# Reading a nanobody interface with elicitin, side chain by side chain

A proline set within a helix was the most distinctive residue of this site on elicitin, a protein from Pythium oligandrum. Around it lay isoleucines, a threonine and several charged residues, with largely hydrophobic loops nearby. The binder was a nanobody (VHH) of 124 residues.

Target sequence: MFTKTLVAFAALAAVSSAATCTDEQFSDSIIKLTPAIGSVSGCTADSGFSMIPPTGLPTNDQYKKMCKSTNCKTLIKEIKDANVADCELDFSKLLPGSVPLNVYVLANNFDFVCAVVGSA

Starting nanobody: QVQLVESGGGLVQTGDSLRLSCAASGRTSSIIVLGWFRQAPGKERELVAAILWKGGRTYYADFAKGRFTISRDNAKNMLYLRMSSLKPEDTAVYYCAAIVVATVGGGAGIEIYWGQGTQVTVSS

Folding the sequences together gives this model.
């Protein structure tokens, strides 16, 4: 169980500890998320945070915006429903400067993080 | 920048088959997914099928499963949609799309490039 403060800071620092997706896991996750493409674009527009591909973890301000965004909430639901792999998606070969991110972990922790960010 | 040009649409009868083609050109190295979308009059554009640029894994909407086949020839930068057992409800403008990872507004993002569309009309 995470503390309110620890979850926020751990999301900024610790999500990178998961293993990088194999090529098979990456391919499977990307194709499964194709129906969600509009929500990916919409969440980025609403929050300033790009989940696919990312250049870092969301800031606290980005989380606050994501927690209020219907597009981000829909995207989180679509990631959970797609049963994407629990590994870091790495776009660095396609977009240098992107940072690997485990969207499975981000999506499954989203409601908890929103409760923490909203109470602070 | 990616340019997409569809061809192969037309008027066909219920039960017919039709093959759509899409030629991609430009900076194709950042493409992650190629796809076919369709838009019937008065409806929103919807995903029909998609294929990864690398590896060939595919996705099909429920209405397309068992009737439509997406494929690609990366050496020729071509995307295809073979449609069989066509029904009047398949009548739509079909769009080729390329989903590209790019820098958007100073950060990472995606861009979608669209063709001009090709009309498919299925008569009873």
């Amino acid at each position: 169980m995470f503390t309110k403060t620890l979850v926020a800071f751990a999301a900024l620092a610790a999500v990178s500890s998961a293993a990088t997706c194999t090529d098979e896991q990456f391919s499977d996750s990307i194709i499964k998320l194709t129906p969600a493409i509009g929500s990916v674009s919409g969440c980025t527009a609403d929050s300033g945070f790009s989940m696919i591909p990312p250049t870092g973890l969301p800031t606290n301000d980005q989380y606050k915006k994501m927690c209020k965004s219907t597009n981000c909430k829909t995207l989180i639901k679509e990631i959970k429903d797609a049963n994407v792999a629990d590994c870091e998606l790495d776009f660095s070969k396609l977009l240098p400067g992107s940072v690997p991110l485990n969207v499975y972990v981000l999506a499954n922790n989203f409601d908890f993080v929103c409760a923490v960010v909203g109470s602070a | 920048q990616v340019q997409l040009v569809e061809s192969g649409g037309g008027l066909v009868q219920t039960g017919d088959s039709l093959r759509l083609s899409c030629a991609a050109s430009g900076r194709t190295s950042s493409i992650i997914v190629l796809g076919w979308f369709r838009q019937a009059p008065g409806k929103e554009r919807e995903l029909v099928a998609a294929i990864l640029w690398k590896g060939g894994r595919t996705y099909y909407a429920d209405f397309a499963k068992g009737r439509f086949t997406i494929s690609r020839d990366n050496a020729k930068n071509m995307l295809y949609l073979r449609m069989s057992s066509l029904k009047p409800e398949d009548t739509a403008v079909y769009y080729c799309a390329a989903i590209v990872v790019a820098t958007v507004g100073g950060g990472a993002g995606i861009e979608i490039y669209w063709g001009q569309g090709t009309q498919v009309t299925v008569s009873s």

Every structure and outcome here was predicted by a model, and none came from an experiment. Each step made substitutions in the template, meaning the best nanobody up to that point. Numbering runs sequentially along each chain and follows no antibody scheme.

## 1. p.Leu52Asn + p.Gly109Thr

My read on p.Leu52Asn + p.Gly109Thr was a large loss in predicted affinity. In the template, Leu52 of CDR2 rested against the target's Ser27, Ile30 and Ile31, while Gly109 of CDR3 only grazed a target loop. The variant could not be placed reliably. A polar amide may have been ill suited to those isoleucines, but the two substitutions were not separated.

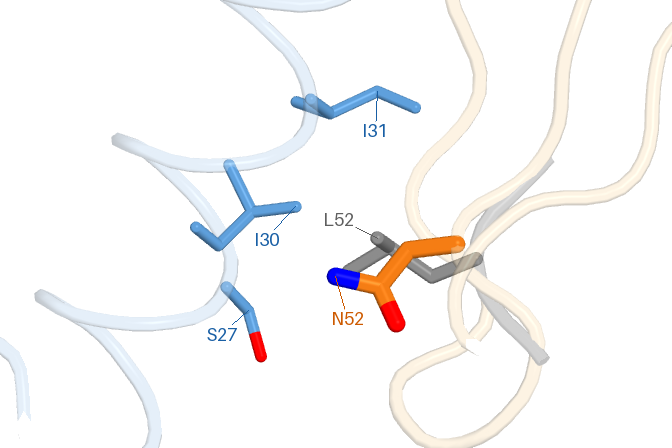
The p.Leu52Asn variant is laid onto the earlier pose, with the old side chain gray, the new one orange and target Ser27, Ile30 and Ile31 blue. The close-ups each come from a single predicted structure, whose polar contacts are dashed; the discussion ignores those that don't recur across predictions.

## 2. p.Leu52Ala + p.Gly109Tyr

Swapping in p.Leu52Ala + p.Gly109Tyr left an about equally good binder in the model, and the template stayed. Ala52 reached only target Ser27, and Tyr109 skimmed the loop much as glycine had. Elsewhere, binder Ile32 and Val33 picked up target Ile30 and Ile31, and binder Lys54 hydrogen-bonded to Ser27 through backbone. These gains may have offset the loss of leucine's bulk.

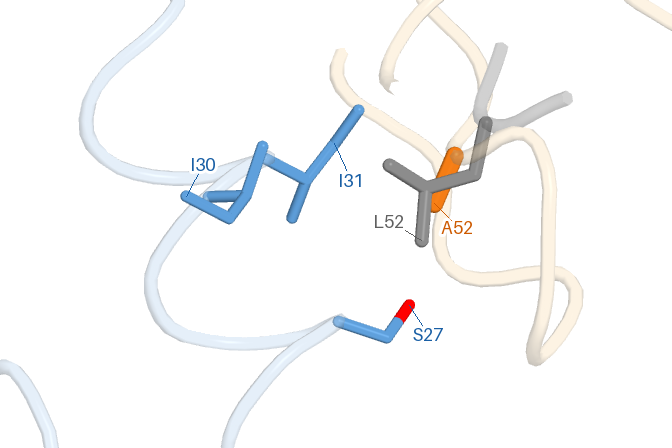
Substitution p.Leu52Ala is shown with target Ser27, Ile30 and Ile31.

## 3. p.Ile51Leu + p.Ala102Asn

The pair p.Ile51Leu + p.Ala102Asn sharply weakened predicted affinity. Ile51 in CDR2 had only brushed target Ile31, and Ala102 in CDR3 had only brushed target Leu95, yet the variant gave no dependable pose. Such faint contacts did not explain the result, and the pair was dropped.

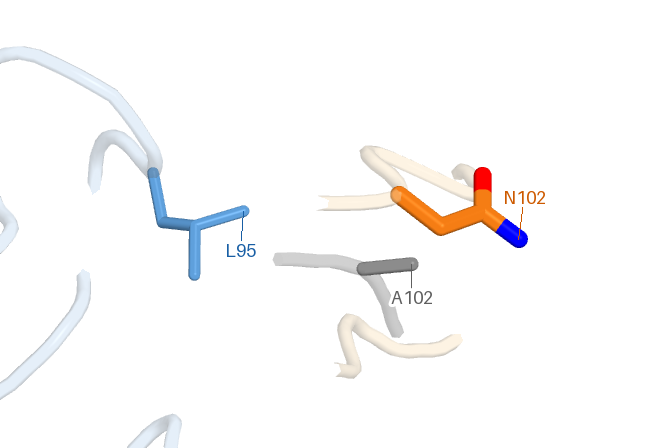
Substitution p.Ala102Asn is shown with target Leu95.

## 4. p.Ala50Gln + p.Leu52Glu

For p.Ala50Gln + p.Leu52Glu, the likely result was a large loss in computed affinity. Binder Ala50 had sat against target Thr34, and Leu52 against Ser27, Ile30 and Ile31. No convincing complex emerged. Burying an amide or a carboxylate costs it its hydrogen bonds to water, and this mostly nonpolar helix face probably offered little in return.

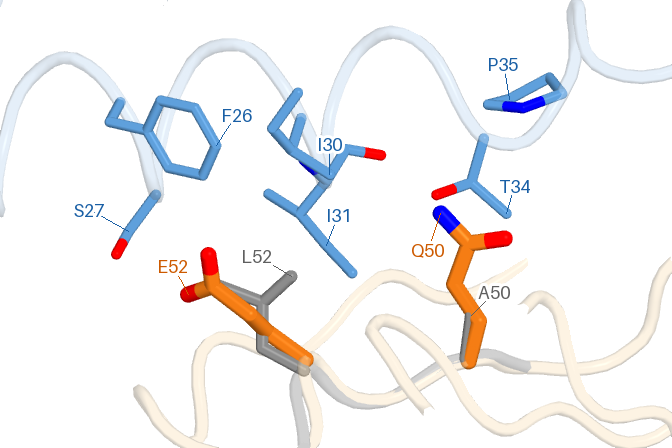
The p.Ala50Gln + p.Leu52Glu variant is laid onto the earlier pose, beside target Phe26, Ser27, Ile30, Ile31, Thr34 and Pro35.

## 5. p.Ile32Tyr + p.Ile112Arg

Introducing p.Ile32Tyr + p.Ile112Arg made a far stronger predicted binder, which became the template. In CDR1, Tyr32 kept isoleucine's contact with target Leu94 and also reached Ile30. In CDR3, Arg112 kept the contact with target Ile37, lay against Thr34 and hydrogen-bonded to the backbone of Thr34 and Pro35. Arginine plausibly suited this spot because its hydrocarbon stem can pack while its tip donates to carbonyl oxygens.

The pose also shifted. Binder Phe37, in the framework, took over the Thr34 and Pro35 surface from Leu47 and Ala50, and Val33 met target Ile31. Neither substitution could be credited alone.

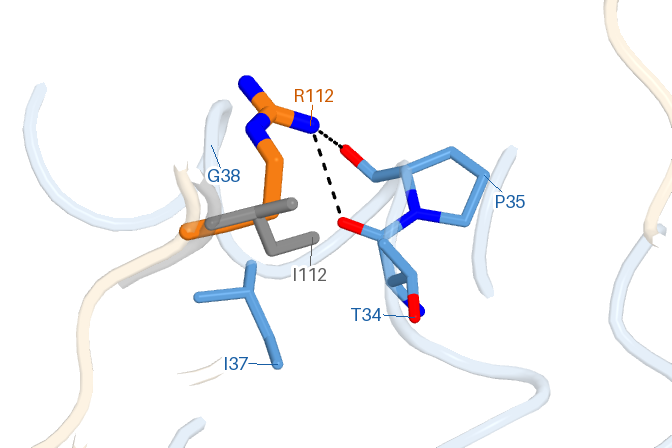
Substitution p.Ile112Arg is shown with the old binder laid onto the new pose, beside target Thr34, Pro35, Ile37 and Gly38.

## 6. p.Ile110Leu

The substitution p.Ile110Leu improved predicted affinity and was carried forward. This CDR3 side chain stayed on target Ile37 and Leu95 but let go of Phe91, while binder Tyr59 gained Ile31. Leucine branches farther from the backbone than isoleucine and may have fitted this hydrophobic patch more comfortably, though the contacts alone did not account for the gain.

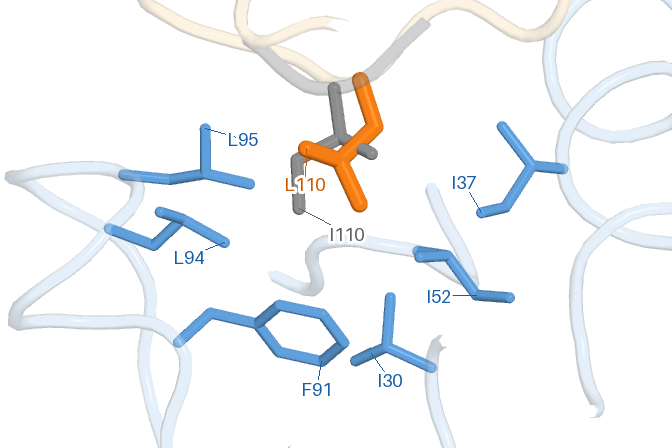
Substitution p.Ile110Leu is shown with target Ile30, Ile37, Ile52, Phe91, Leu94 and Leu95.

## 7. p.Ala102Val + p.Gly109Thr

I read p.Ala102Val + p.Gly109Thr as a gain in modelled affinity, and both entered the template. Binder position 102 had no lasting target contact before or after. Gly109 had lightly touched target Pro53 and Leu95, whereas Thr109 hydrogen-bonded to the backbone of target Ile52. That bond was the visible explanation, although valine might have helped indirectly. The same threonine had accompanied the loss in step 1, with a different partner and template.

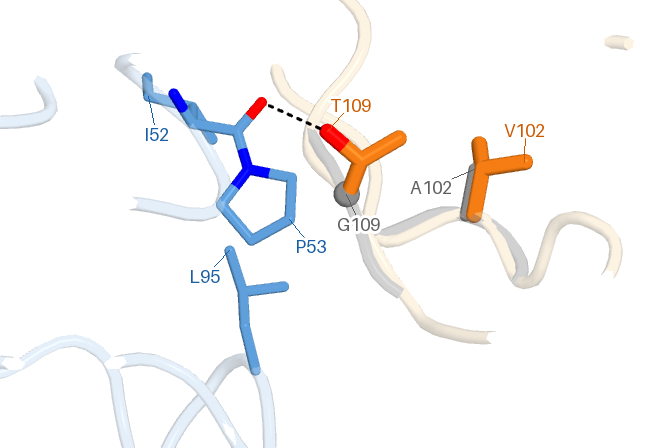
Substitutions p.Gly109Thr + p.Ala102Val are shown with target Ile52, Pro53 and Leu95.

## 8. p.Arg112Tyr

Swapping in p.Arg112Tyr left a much weaker predicted binder. Tyrosine still covered target Thr34 and Ile37 but made none of arginine's backbone hydrogen bonds. Farther away, binder Arg57 lost its salt bridge to target Asp28, Tyr32 lost target Ile30, and Tyr59 traded target Lys32 for Ser27. This single substitution suggested that Arg112 helped seat the whole interface, so arginine stayed.

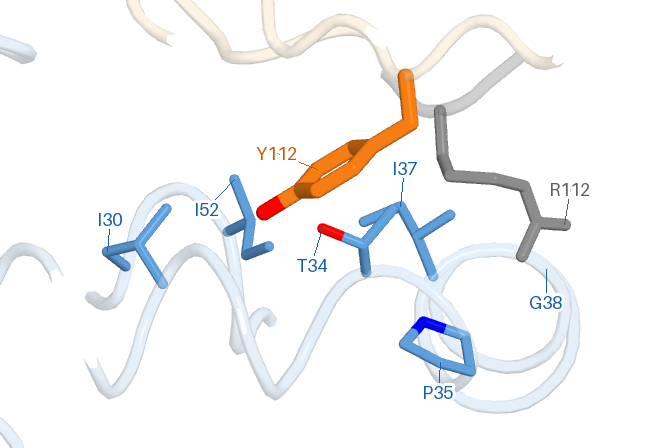
Substitution p.Arg112Tyr is shown with target Ile30, Thr34, Pro35, Ile37, Gly38 and Ile52.

## 9. p.Tyr32Ile + p.Arg112Leu

Together, p.Tyr32Ile + p.Arg112Leu greatly weakened computed affinity. Binder Ile32 held target Leu94 but no longer Ile30. Leu112 lay on target Thr34, Ile37 and Gly38, with no side-chain donor for their backbone. Binder Arg57 lost its bonds to Ser27 and Asp28, while Leu110 gained target Phe91. The added nonpolar contacts apparently did not repay these losses.

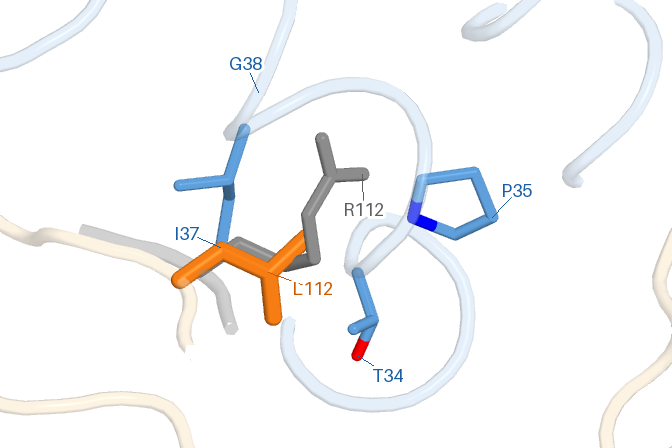
Substitution p.Arg112Leu is shown with target Thr34, Pro35, Ile37 and Gly38.

## 10. p.Thr109Tyr

My read on p.Thr109Tyr was a loss in predicted affinity. The hydrogen bond to the backbone of target Ile52 disappeared, and the ring merely skirted Pro53 and Leu95. Binder Trp114 also came off target Thr34. Both side chains carry a hydroxyl, but threonine's short reach probably placed it better. This fitted step 2, where tyrosine had also made no such bond.

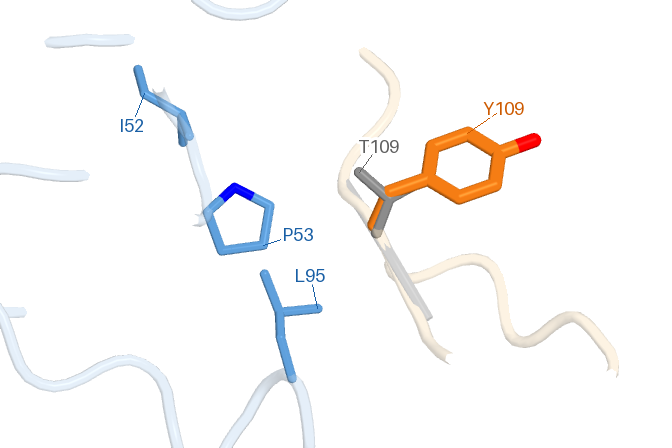
Substitution p.Thr109Tyr is shown with target Ile52, Pro53 and Leu95.

## 11. p.Arg112Phe

With p.Arg112Phe, the nanobody was predicted to bind far more weakly. The ring kept target Thr34 and Ile37 but could not hydrogen-bond to the helix backbone. Binder Glu44 lost its salt bridge to target Lys77, Thr109 lost its hydrogen bond and Leu110 left Ile37. A new salt bridge from binder Arg57 to target Glu24 did not compensate. As with tyrosine and leucine, packing at this position seemed insufficient.

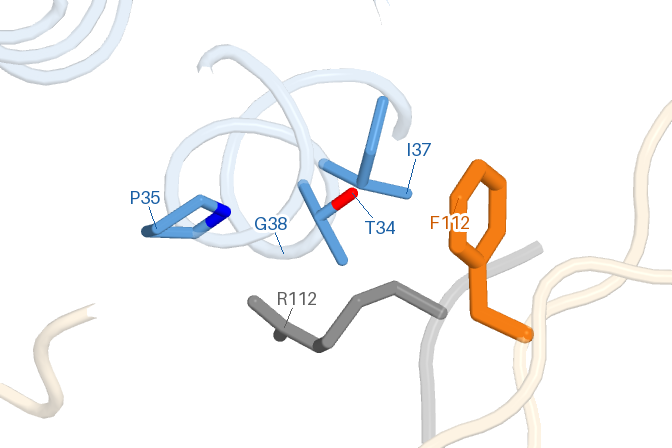
Substitution p.Arg112Phe is shown with target Thr34, Pro35, Ile37 and Gly38.

## 12. p.Tyr32Gly + p.Tyr59Arg

The pair p.Tyr32Gly + p.Tyr59Arg cut predicted affinity steeply and left the pose unresolved. Glycine removed the ring that had bridged target Ile30 and Leu94. In CDR2, Tyr59 had lain across target Asp28, Ile31 and Lys32, where arginine might attract the aspartate but repel the lysine. Either substitution could have been responsible.

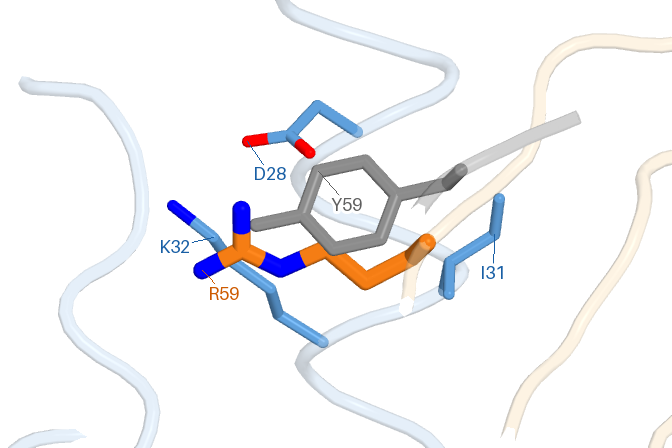
Substitution p.Tyr59Arg is shown with target Asp28, Ile31 and Lys32.

## 13. p.Tyr59Phe

I took p.Tyr59Phe to make no real difference to predicted affinity, and the template kept tyrosine. Phenylalanine lay against the same target residues, Asp28, Ile31 and Lys32. The hydroxyl therefore seemed dispensable, with the ring supplying the useful surface.

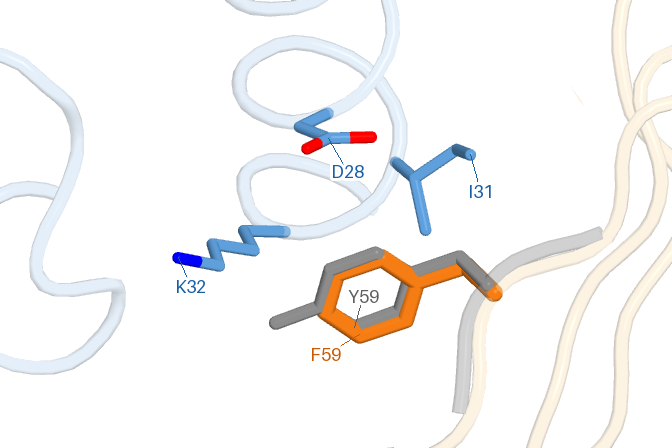
Substitution p.Tyr59Phe is shown with target Asp28, Ile31 and Lys32.

## 14. p.Tyr32Phe + p.Tyr59Pro

Swapping in p.Tyr32Phe + p.Tyr59Pro gave a much weaker binder in the model, with no trustworthy pose. Phenylalanine retained a ring where Tyr32 had met target Ile30 and Leu94. Proline removed the aromatic ring lying over target Ile31, along with a backbone NH, and may have distorted the binder's strand. It was the more drastic change, but it was not tested alone.

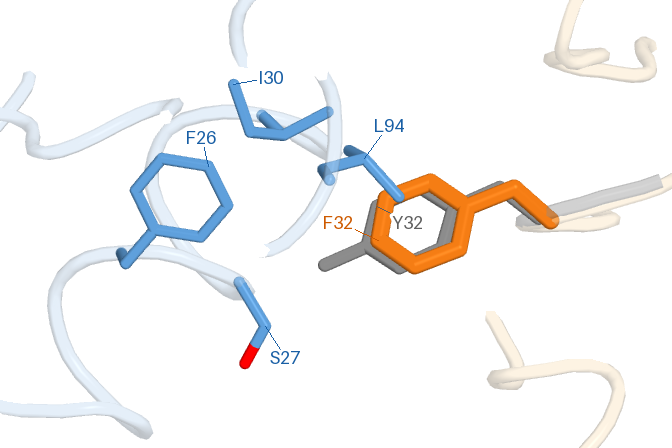
The p.Tyr32Phe variant is laid onto the earlier pose, beside target Phe26, Ser27, Ile30 and Leu94.

## 15. p.Val33Ile + p.Ile99Leu

Making p.Val33Ile + p.Ile99Leu greatly weakened predicted affinity. Val33 in CDR1 had touched target Ile31, and Ile99 in CDR3 had touched Ile30, Thr34 and Ile37. The variant settled elsewhere, with Ile33 on the target's Phe112, Val113 and Val116, and Leu99 on the target's Asn109 and Phe112. Both substitutions preserved hydrophobicity, so the original site probably depended on close shape matching at one or both positions.

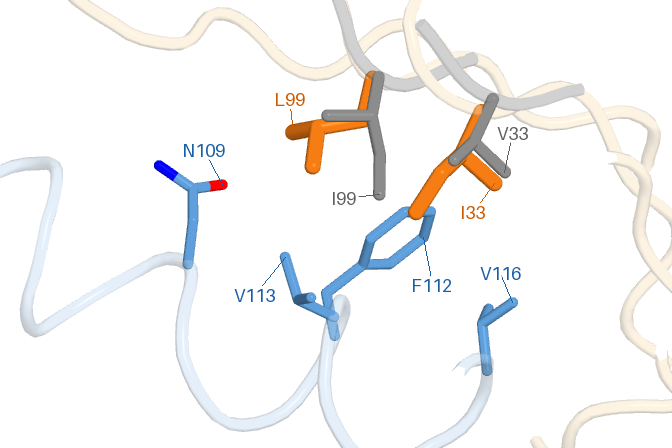
Substitutions p.Ile99Leu + p.Val33Ile are shown with the old binder laid onto the new pose, beside target Asn109, Phe112, Val113 and Val116.

## 16. p.Tyr32Ile + p.Gly107Pro

For p.Tyr32Ile + p.Gly107Pro, my read was a loss in computed affinity. As in step 9, binder Ile32 kept target Leu94 and lost Ile30, while Leu110 gained Phe91. Position 107 in CDR3 made no steady contact with either side chain. The shorter reach at position 32 was a plausible cause, though proline could also have strained the loop. The loss was milder than in step 9, where Arg112 had been replaced.

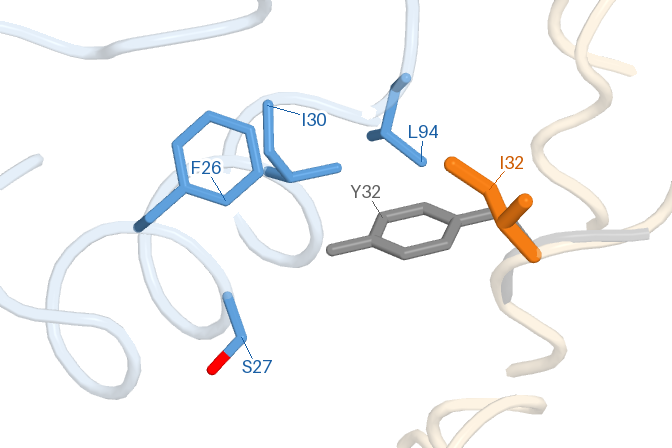
Substitution p.Tyr32Ile is shown with target Phe26, Ser27, Ile30 and Leu94.

## 17. p.Trp53Arg

Swapping in p.Trp53Arg left an about equally good predicted binder, and it was not adopted. Neither side chain at this CDR2 position stayed in touch with the target, which probably explained why so large a chemical change mattered so little.

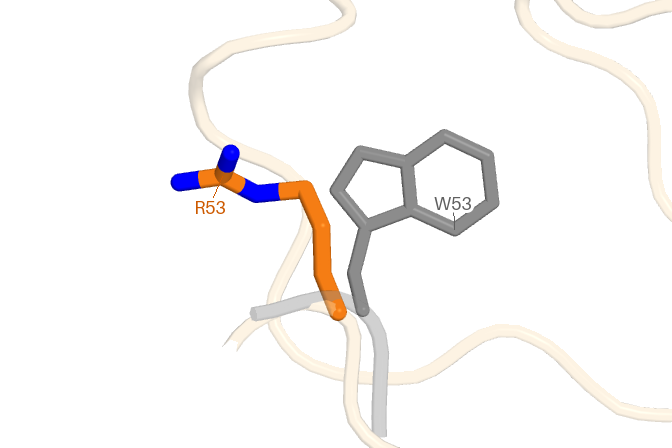
Substitution p.Trp53Arg is shown, with no target residue near enough to draw.

## 18. p.Tyr32Phe + p.Ala50Leu

The pair p.Tyr32Phe + p.Ala50Leu severely weakened predicted affinity, and no reliable pose was found. Binder Ala50 had fitted against target Ile31, where leucine may have been too bulky, as glutamine may have been in step 4. However, Phe32, replacing the tyrosine on target Ile30 and Leu94, had now appeared in two variants without a settled pose. A role for the tyrosine hydroxyl could not be excluded.

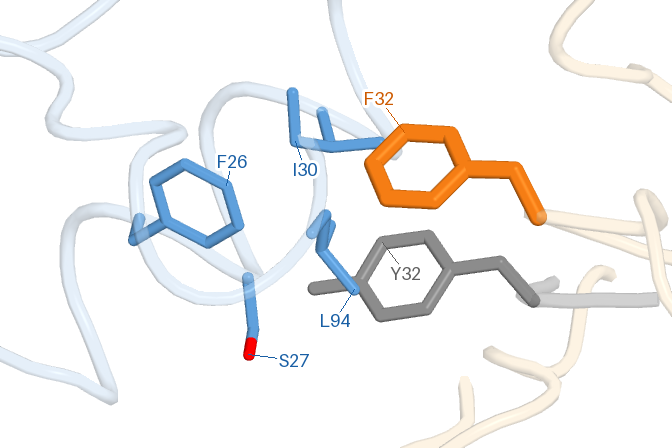
The p.Tyr32Phe substitution is shown with target Phe26, Ser27, Ile30 and Leu94.

## What the predictions favored

The best design was the template from step 7, carrying p.Ile32Tyr + p.Ala102Val + p.Gly109Thr + p.Ile110Leu + p.Ile112Arg. It was predicted to bind far better than the start, with a confidently modelled interface.

Final nanobody: QVQLVESGGGLVQTGDSLRLSCAASGRTSSIYVLGWFRQAPGKERELVAAILWKGGRTYYADFAKGRFTISRDNAKNMLYLRMSSLKPEDTAVYYCAAIVVVTVGGGATLERYWGQGTQVTVSS

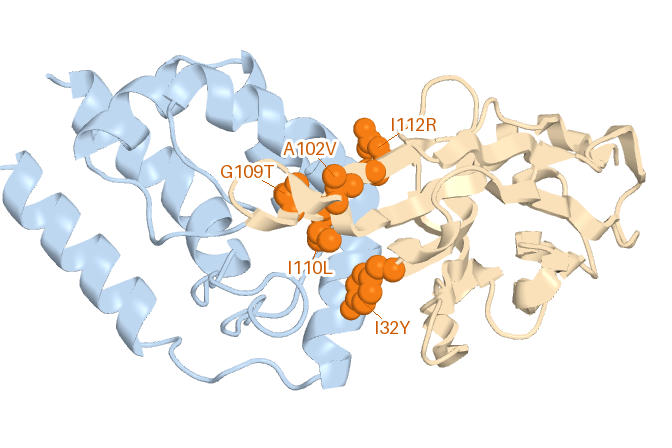
The whole final complex is shown with the target pale blue, the binder pale orange and side chains that differ from the start as orange spheres.

The predictions favored a fitted hydrophobic core over the target's Ile30, Ile31, Ile37, Leu94 and Leu95. On the binder, that meant tyrosine at 32, leucine at 110, an aromatic ring at 59, and the original Val33, Ala50 and Ile99. Framework Phe37 and Trp114 covered target Thr34.

They also favored donors able to reach the target's backbone: binder Arg112 at Thr34 and Pro35, and Thr109 at target Ile52. Arg112 had the strongest support, since every replacement brought a large predicted loss. Salt bridges from binder Arg57 to target Asp28, and from Glu44 to target Lys77, completed the interface, though neither was tested directly and Glu44 also lay near the like-charged target Asp81.

The choices to avoid in the binder were aromatic or purely hydrophobic side chains at 112 and tyrosine in place of Thr109. Less certainly, because they came only in pairs, the predictions disfavored polar residues at 52, larger ones at 50, reshaping 33 and 99, replacing Tyr32 and giving up the aromatic ring at 59.